The target is the ribonuclease P protein component from Salibacterium.

Target sequence: MKKAYRIKKNHEFSRIFEKGRSSANRQFVIYVMDNSRNDYYRTGLTVSRKMGNAVTRNRIKRLLREVLRDIDSQIEVGRDYIIIARKPVADMDYAQIKKSLKHVMNVAGVLRKRDNHK

Starting nanobody, numbered sequentially like the target: QVQLVESGGGLVQAGGSLRLSCAASGITSGILRNGWYRQAPGKERELVAGIIIDVDITYYADSVKGRFTISRDNAKNTVYLQMNSLKPEDTAVYYCAALRYYGTLRLYWGQGTQVTVSS

Modelled complex:
Amino acid sequence: MKKAYRIKKNHEFSRIFEKGRSSANRQFVIYVMDNSRNDYYRTGLTVSRKMGNAVTRNRIKRLLREVLRDIDSQIEVGRDYIIIARKPVADMDYAQIKKSLKHVMNVAGVLRKRDNHK
Amino acid sequence: QVQLVESGGGLVQAGGSLRLSCAASGITSGILRNGWYRQAPGKERELVAGIIIDVDITYYADSVKGRFTISRDNAKNTVYLQMNSLKPEDTAVYYCAALRYYGTLRLYWGQGTQVTVSS
């Protein structure tokens, strides 16, 4: 993902927590704020402090970025997302993370349906 | 399933301070977020402050930034709102809220506590 598509500033996180809607499963909490001015989406990634040391948290963030890159075409644009990885994610591999992240995004109603072209 | 009880409201002069408490009881596992909201007469309930428990991130309405501080004692399942430099505009019923995940998300509210700031 390009740097311009990530949410990094604290005030932007706070605004999304304040105004966004939330969805969850056992592994993730996702916050969604509409930003229909944009024809792209942005993501902020954060990891529970209970997950482990900095090495573990950085590994999980890296895996999340890879999953997001993999499913990029399925993610609704015109939205800002915050994704919080909860403690159970620490012991998950890529396939488990991908399945669970897609699940919570589906619960949030932010995955595009497969349309006529595919 | 979750019961929330606020305390610490009252009458205070402008410039003064109050500390609100909100004790959670019942089934408190799975609380993801606590918040404080307020409702003045004739107005809609509005966010004052929130805390995202798993990542310990706090957020505030612009009108209270720098004056109010939210905190949480995880062992006691209690959330606090320290309110400093109070203004008459802060007069409202203050509600605590908890967002809990157990299969689905559910939002729980306390009964509220009155805060009155006299000029």
């Amino acid at each position: 993902m390009k740097k311009a598509y990530r949410i990094k500033k604290n005030h932007e996180f706070s605004r999304i927590f304040e105004k966004g809607r939330s969805s969850a499963n056992r592994q993730f909490v996702i916050y969604v704020m509409d930003n229909s001015r944009n024809d792209y989406y942005r993501t902020g990634l954060t990891v529970s402090r209970k997950m482990g040391n900095a090495v573990t948290r950085n590994r999980i963030k890296r895996l999340l970025r890879e999953v997001l890159r993999d499913i990029d075409s399925q993610i609704e644009v015109g939205r800002d997302y915050i994704i919080i990885a909860r403690k159970p994610v620490a012991d998950m591999d890529y396939a488990q993370i991908k399945k669970s992240l897609k699940h919570v995004m589906n619960v949030a109603g932010v995955l595009r349906k497969r349309d006529n072209h595919k | 399933q979750v019961q929330l009880v606020e305390s610490g409201g009252g009458l205070v002069q402008a410039g003064g301070s109050l500390r609100l408490s909100c004790a959670a009881s019942g089934i408190t596992s799975g609380i993801l977020r606590n918040g404080w909201y307020r409702q003045a007469p004739g107005k809609e309930r509005e966010l004052v402050a929130g805390i995202i428990i798993d990542v310990d991130i706090t957020y505030y309405a612009d009108s209270v930034k720098g004056r109010f501080t939210i905190s949480r004692d995880n062992a006691k399942n209690t959330v606090y709102l320290q309110m400093n430099s109070l203004k008459p505009e802060d007069t409202a019923v203050y509600y605590c809220a908890a967002l809990r995940y157990y299969g689905t998300l559910r939002l729980y509210w306390g009964q509220g506590t009155q805060v009155t700031v006299s000029s």

All structures and binding outcomes here come from computation, and none has been measured.

## Variant 1

Changing binder leucine 32 to phenylalanine and tyrosine 101 to phenylalanine makes predicted affinity fall sharply. In the starting design, Leu32 in CDR1 rests on the target's Val29, and Tyr101 in CDR3 covers target Ala24, Asn25 and Arg26. The variant has no reliable pose, so its contacts cannot explain the loss.

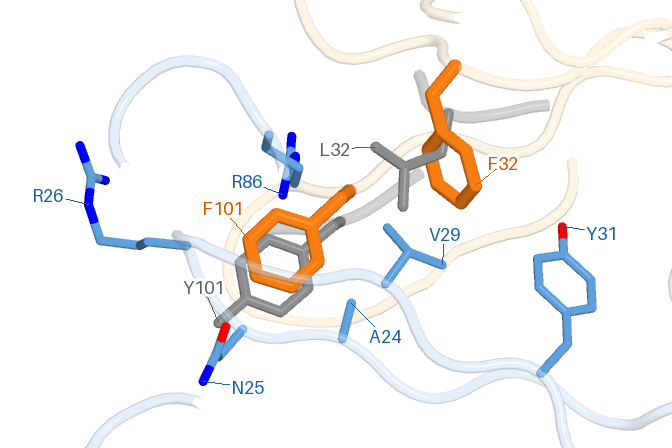
Phe32 and Phe101 near target Val29 and Ala24 to Arg26, with old side chains gray, new ones orange and target residues blue. Dashes in these pictures mark polar contacts in a single prediction; some don't hold up in repeat predictions, and the text doesn't count them.

## Variant 2

With valine 55 to isoleucine and aspartate 56 to glycine, both in CDR2, predicted affinity is essentially unchanged. Val55 touches target Ile84, and the longer isoleucine also reaches Phe17 and Thr46. Binder Thr58 gains a backbone hydrogen bond to target Ser14, but glycine gives up the salt bridge to target Arg49. Gains and losses may cancel, and the starting design stays.

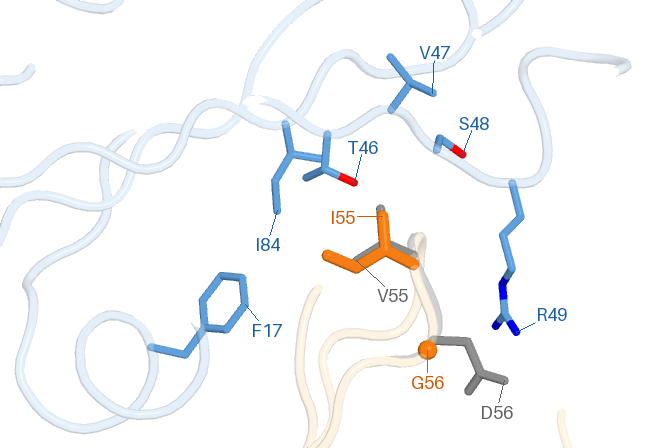
Ile55 and Gly56 with target Phe17, Thr46, Arg49 and Ile84.

## Variant 3

Valine 55 to aspartate with aspartate 56 to glutamine comes out far behind in the prediction. No dependable pose emerges. Plausibly, a carboxylate is unwelcome beside the target's hydrophobic Ile84, and neutral glutamine cannot replace the salt bridge to Arg49.

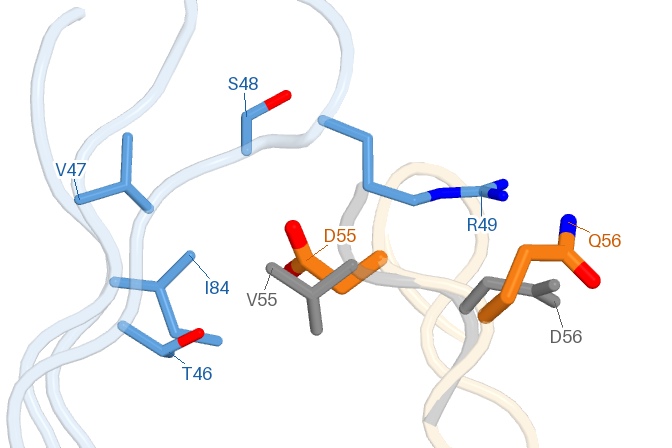
Asp55 and Gln56 overlaid on the earlier pose, near target Arg49 and Ile84.

## Variant 4

The CDR3 edits leucine 99 to isoleucine and tyrosine 101 to asparagine bring a large decrease in predicted affinity. Leu99 only grazes target Ser22, while Tyr101 spans Ala24 to Arg26. Losing the ring is the likelier cause, though the variant's placement is too uncertain to tell.

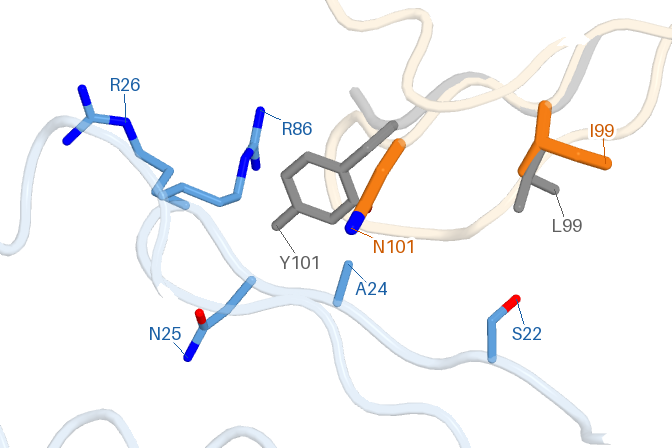
Ile99 and Asn101 overlaid on the earlier pose, near target Ser22 and Ala24 to Arg26.

## Variant 5

After aspartate 54 to tyrosine and aspartate 56 to glutamate, predicted affinity falls steeply. Asp54 sits against target Ser48 and forms a backbone-to-backbone hydrogen bond with Arg49, the partner of Asp56. The variant finds no convincing pose, perhaps because longer side chains crowd this target loop.

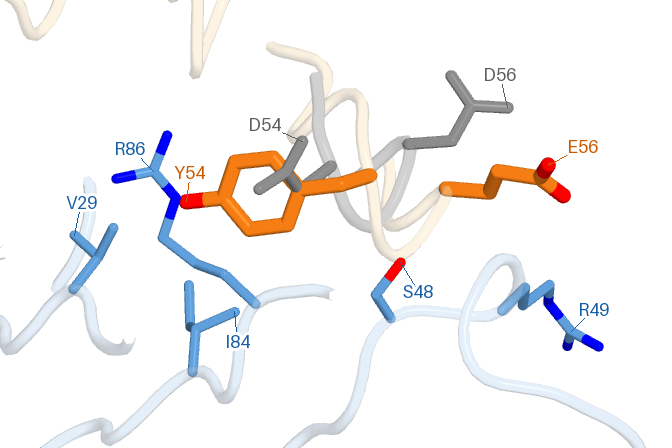
Tyr54 and Glu56 near target Ser48 and Arg49.

## Variant 6

Valine 55 to glycine plus threonine 58 to isoleucine comes out far behind in the prediction. Glycine loses the packing on target Ile84, and Ile58 has no lasting contact where threonine brushed Ser14. Binder Asp54 trades its backbone bond with target Arg49 for a salt bridge to Lys50, and binder Tyr59 leaves target Glu18. The loop seems to shift without its hydrophobic anchor.

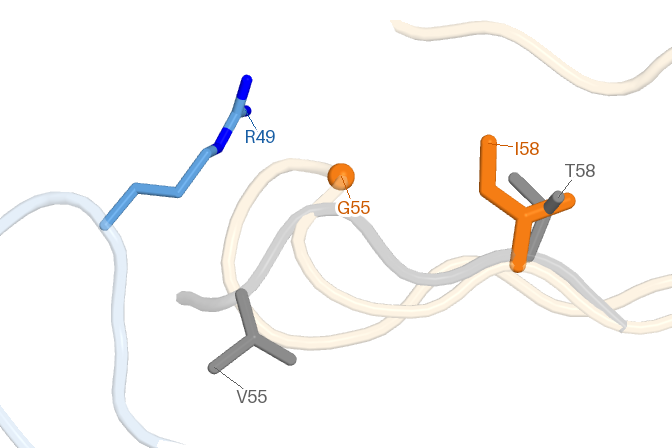
Gly55 and Ile58 with target Arg49, the old binder overlaid on the new pose.

## Variant 7

With isoleucine 57 to phenylalanine and tyrosine 101 to phenylalanine, predicted affinity rises sharply. Ile57 in CDR2 packs only against target Phe17, whereas Phe57 lies along the helix on Asn10, Phe13, Ser14 and Phe17. Phe101 keeps the tyrosine's contacts. The wider aromatic packing at 57 probably drives the gain, although neither edit is tested alone. Both are carried forward in the best design so far.

Since Phe101 is tolerated here, Phe32 becomes the main suspect in variant 1.

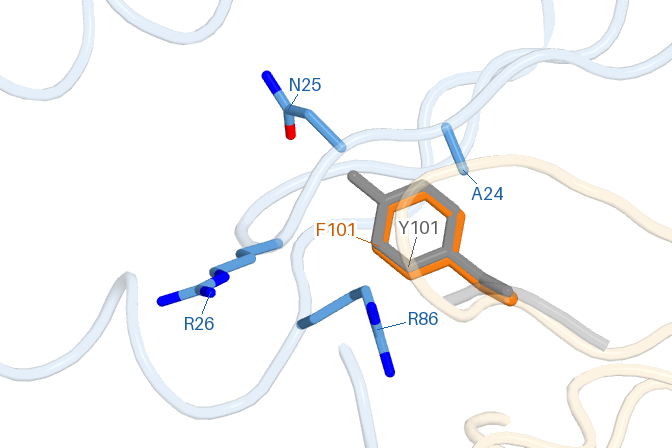
Phe101 with target Ala24, Asn25, Arg26 and Arg86.

## Variant 8

Phenylalanine 101 to glutamate and leucine 105 to valine leave predicted affinity greatly decreased against the best design so far. Glu101 keeps only target Ala24. Leu105 in CDR3 covers target Ser22 to Ala24, but the shorter valine just skims the two serines. Binder Asp54 also loses its hold on target Ser48 and Arg49. New polar bonds from binder Arg33, Tyr37 and Tyr59 to target Glu18 apparently cannot compensate.

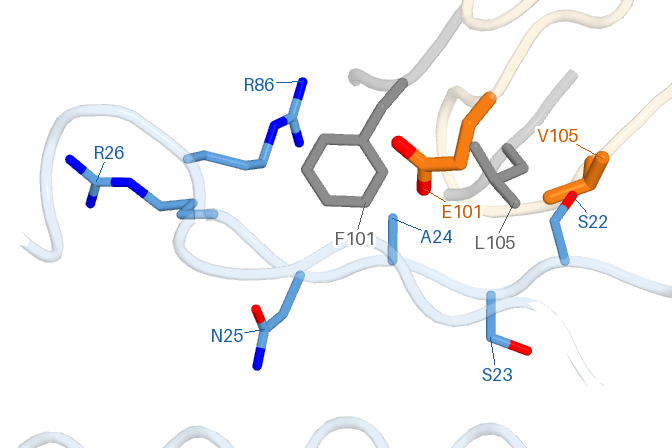
Glu101 and Val105 with target Ser22 to Arg26.

## Variant 9

Phenylalanine 101 to isoleucine with leucine 105 to phenylalanine comes out far behind in the prediction. Ile101 hardly reaches target Ala24, Phe105 keeps Ser22 and Ser23 but loses Ala24, and binder Phe57 slips off target Ser14. Both positions remain hydrophobic, which suggests that shape matters here.

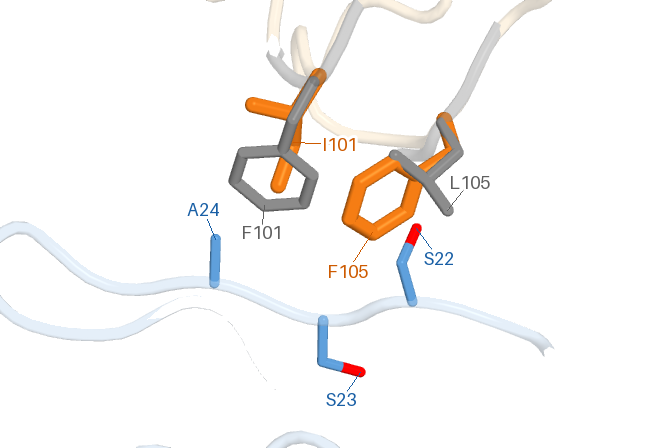
Ile101 and Phe105 with target Ser22 to Ala24, the old binder overlaid on the new pose.

## Variant 10

Aspartate 54 to leucine and valine 55 to threonine make predicted affinity fall a long way. Leu54 keeps the contacts with target Ser48 and Arg49 and adds Ile84. Val55 packs on target Thr46 in the best design so far, while the more polar threonine makes only glancing contacts. Looser packing may contribute, as may the loss of negative charge near a basic target loop.

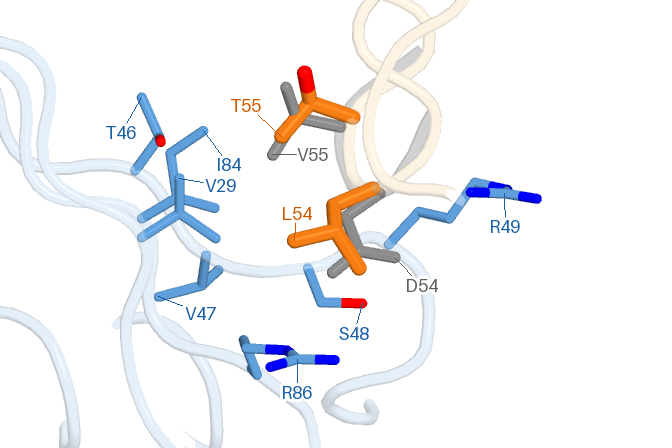
Leu54 and Thr55 with target Thr46 to Arg49 and Ile84.

## Variant 11

With isoleucine 52 to tryptophan and phenylalanine 101 to glutamate, predicted affinity decreases greatly. The model cannot place this variant with confidence. Ile52 in CDR2 rests on target Phe17, where tryptophan may be too bulky, but Glu101 also features in an earlier large loss.

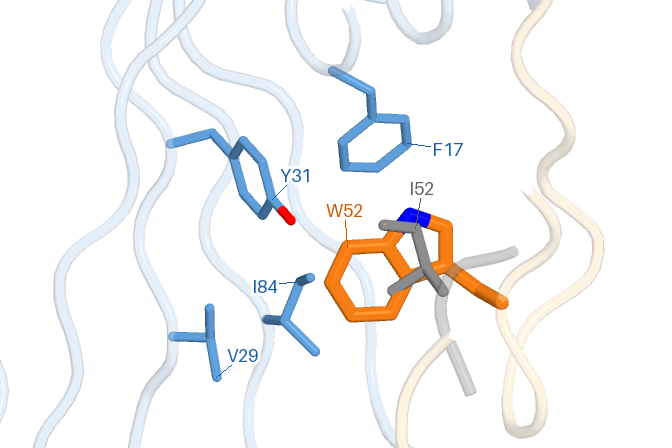
Trp52 near target Phe17, Val29, Tyr31 and Ile84.

## Variant 12

Phenylalanine 57 to leucine plus tyrosine 59 to alanine comes out behind in the prediction. Leu57 retains only target Phe13, and Ala59 keeps Ser14 and Phe17 but loses Glu18. Binder Arg33 gains packing on target Phe17 and Tyr31, and binder Tyr37 bonds to the Phe17 backbone. Even so, the two rings seem to suit this helix better.

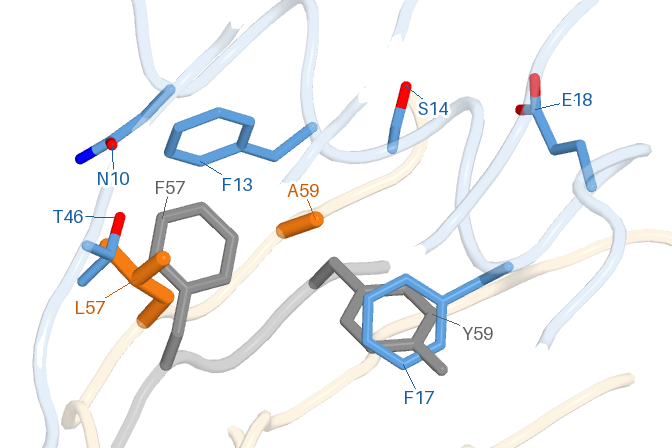
Leu57 and Ala59 with target Asn10, Phe13, Ser14, Phe17 and Glu18.

## Variant 13

Isoleucine 52 to proline and phenylalanine 101 to tyrosine produce a steep fall in predicted affinity. Pro52 still meets target Phe17, but Tyr101 misses Arg26, and binder Tyr59 loses target Glu18. Binder Asp54 gains a salt bridge to target Lys50. These modest changes explain little. As tyrosine does reach Arg26 in the starting design, proline may be distorting the binder's backbone.

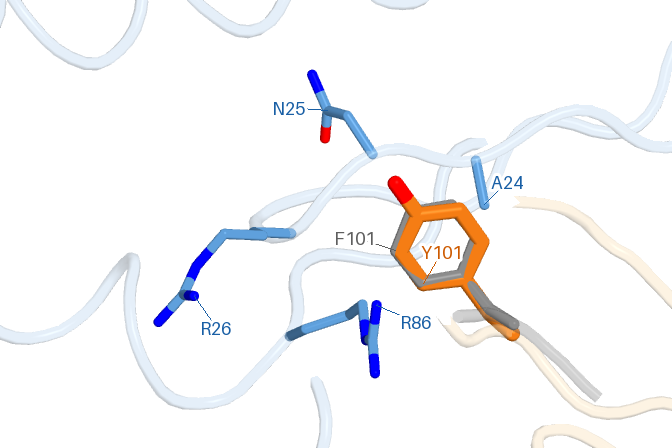
Tyr101 with target Ala24, Asn25, Arg26 and Arg86.

## Variant 14

With valine 55 to isoleucine and leucine 107 to glutamate, predicted affinity increases. Ile55 adds target Phe17 and Ile84 to the valine's contact with Thr46, as in variant 2, but this time Asp56 remains. Position 107 in CDR3 makes no persistent contact before or after. Fuller packing is the natural explanation, though added negative charge could also suit this basic target. Both edits join the best design so far.

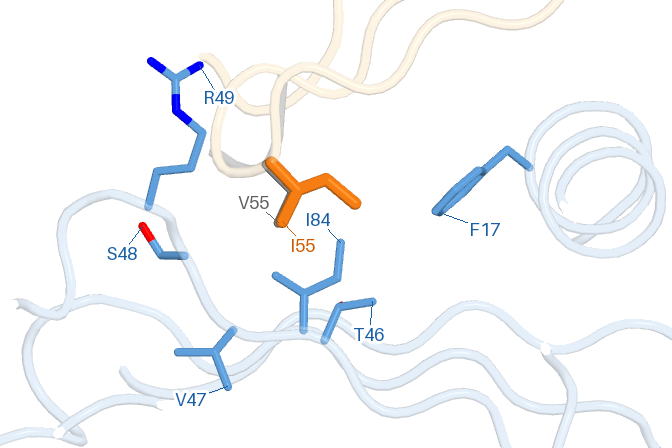
Ile55 with target Phe17, Thr46 and Ile84.

## Variant 15

Aspartate 54 to threonine with isoleucine 55 to tryptophan comes out far behind in the prediction. Thr54 loses the backbone bond to target Arg49 and only brushes Ser48. Trp55 keeps target Phe17 and Thr46 and reaches Phe13, but leaves Ile84. Binder Asp56 stops packing on Arg49, so the large ring may be prying the loops apart.

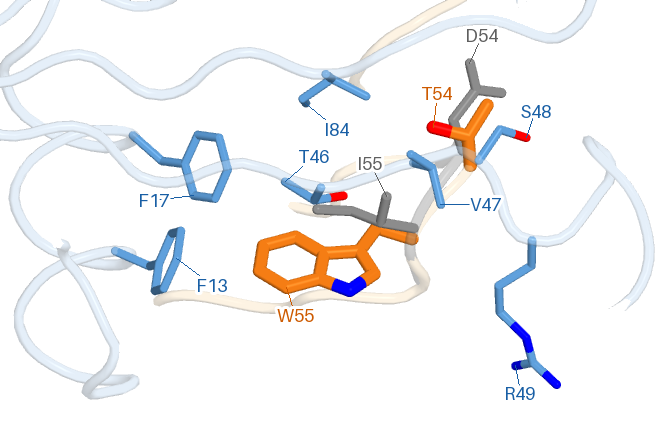
Thr54 and Trp55 with target Phe13, Phe17, Thr46 to Arg49 and Ile84.

## Variant 16

After aspartate 54 to proline and phenylalanine 57 to glutamate, predicted affinity falls sharply. There is no trustworthy pose to inspect. Proline lacks an amide hydrogen and may disturb the backbone pairing with target Arg49, while glutamate puts a charge where a ring lay against target Phe13 and Phe17.

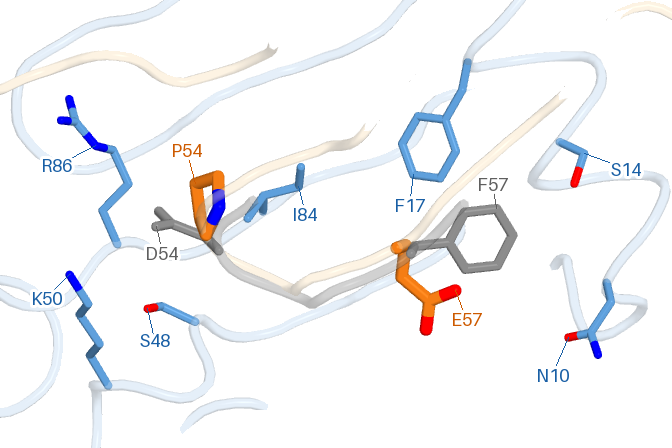
Pro54 and Glu57 near target Asn10, Ser14, Phe17 and Ser48.

## The resulting design

The overall best is variant 14, carrying Ile55, Phe57, Phe101 and Glu107. It comes out far ahead of the start in the prediction, with a confidently modelled interface.

Final sequence: QVQLVESGGGLVQAGGSLRLSCAASGITSGILRNGWYRQAPGKERELVAGIIIDIDFTYYADSVKGRFTISRDNAKNTVYLQMNSLKPEDTAVYYCAALRFYGTLREYWGQGTQVTVSS

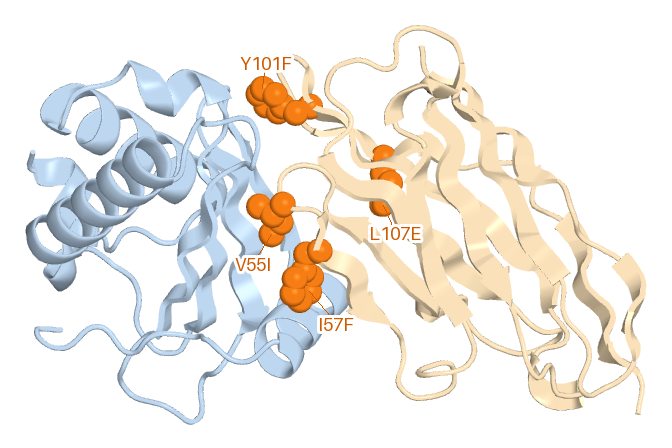
The final complex, with the target pale blue, the binder pale orange and the changed side chains as orange spheres.

## What this target wants

Since edits come in pairs, single-position preferences are inferences. On the target helix from Asn10 to Glu18, the predictions favor aromatic rings at binder positions 57 and 59, supported by Ile52 on target Phe17 and framework Leu47 on target Glu18. Binder position 55 does best with a medium-sized hydrophobe, isoleucine, bridging target Phe17, Thr46 and Ile84. Beside it, aspartates at 54 and 56 suit the target's Ser48 and Arg49, supplying a backbone hydrogen bond and a salt bridge respectively.

Along target Ser22 to Arg26, the predictions favor a flat ring at binder position 101 and leucine at 105, with binder Leu32 on target Val29 nearby.

They disfavor extra bulk at binder positions 32 and 52, proline in CDR2, replacing Asp54, glycine, tryptophan or polar residues at 55, and removing the rings at 57, 59 or 101. New salt bridges at the edges do not appear to make up for lost packing.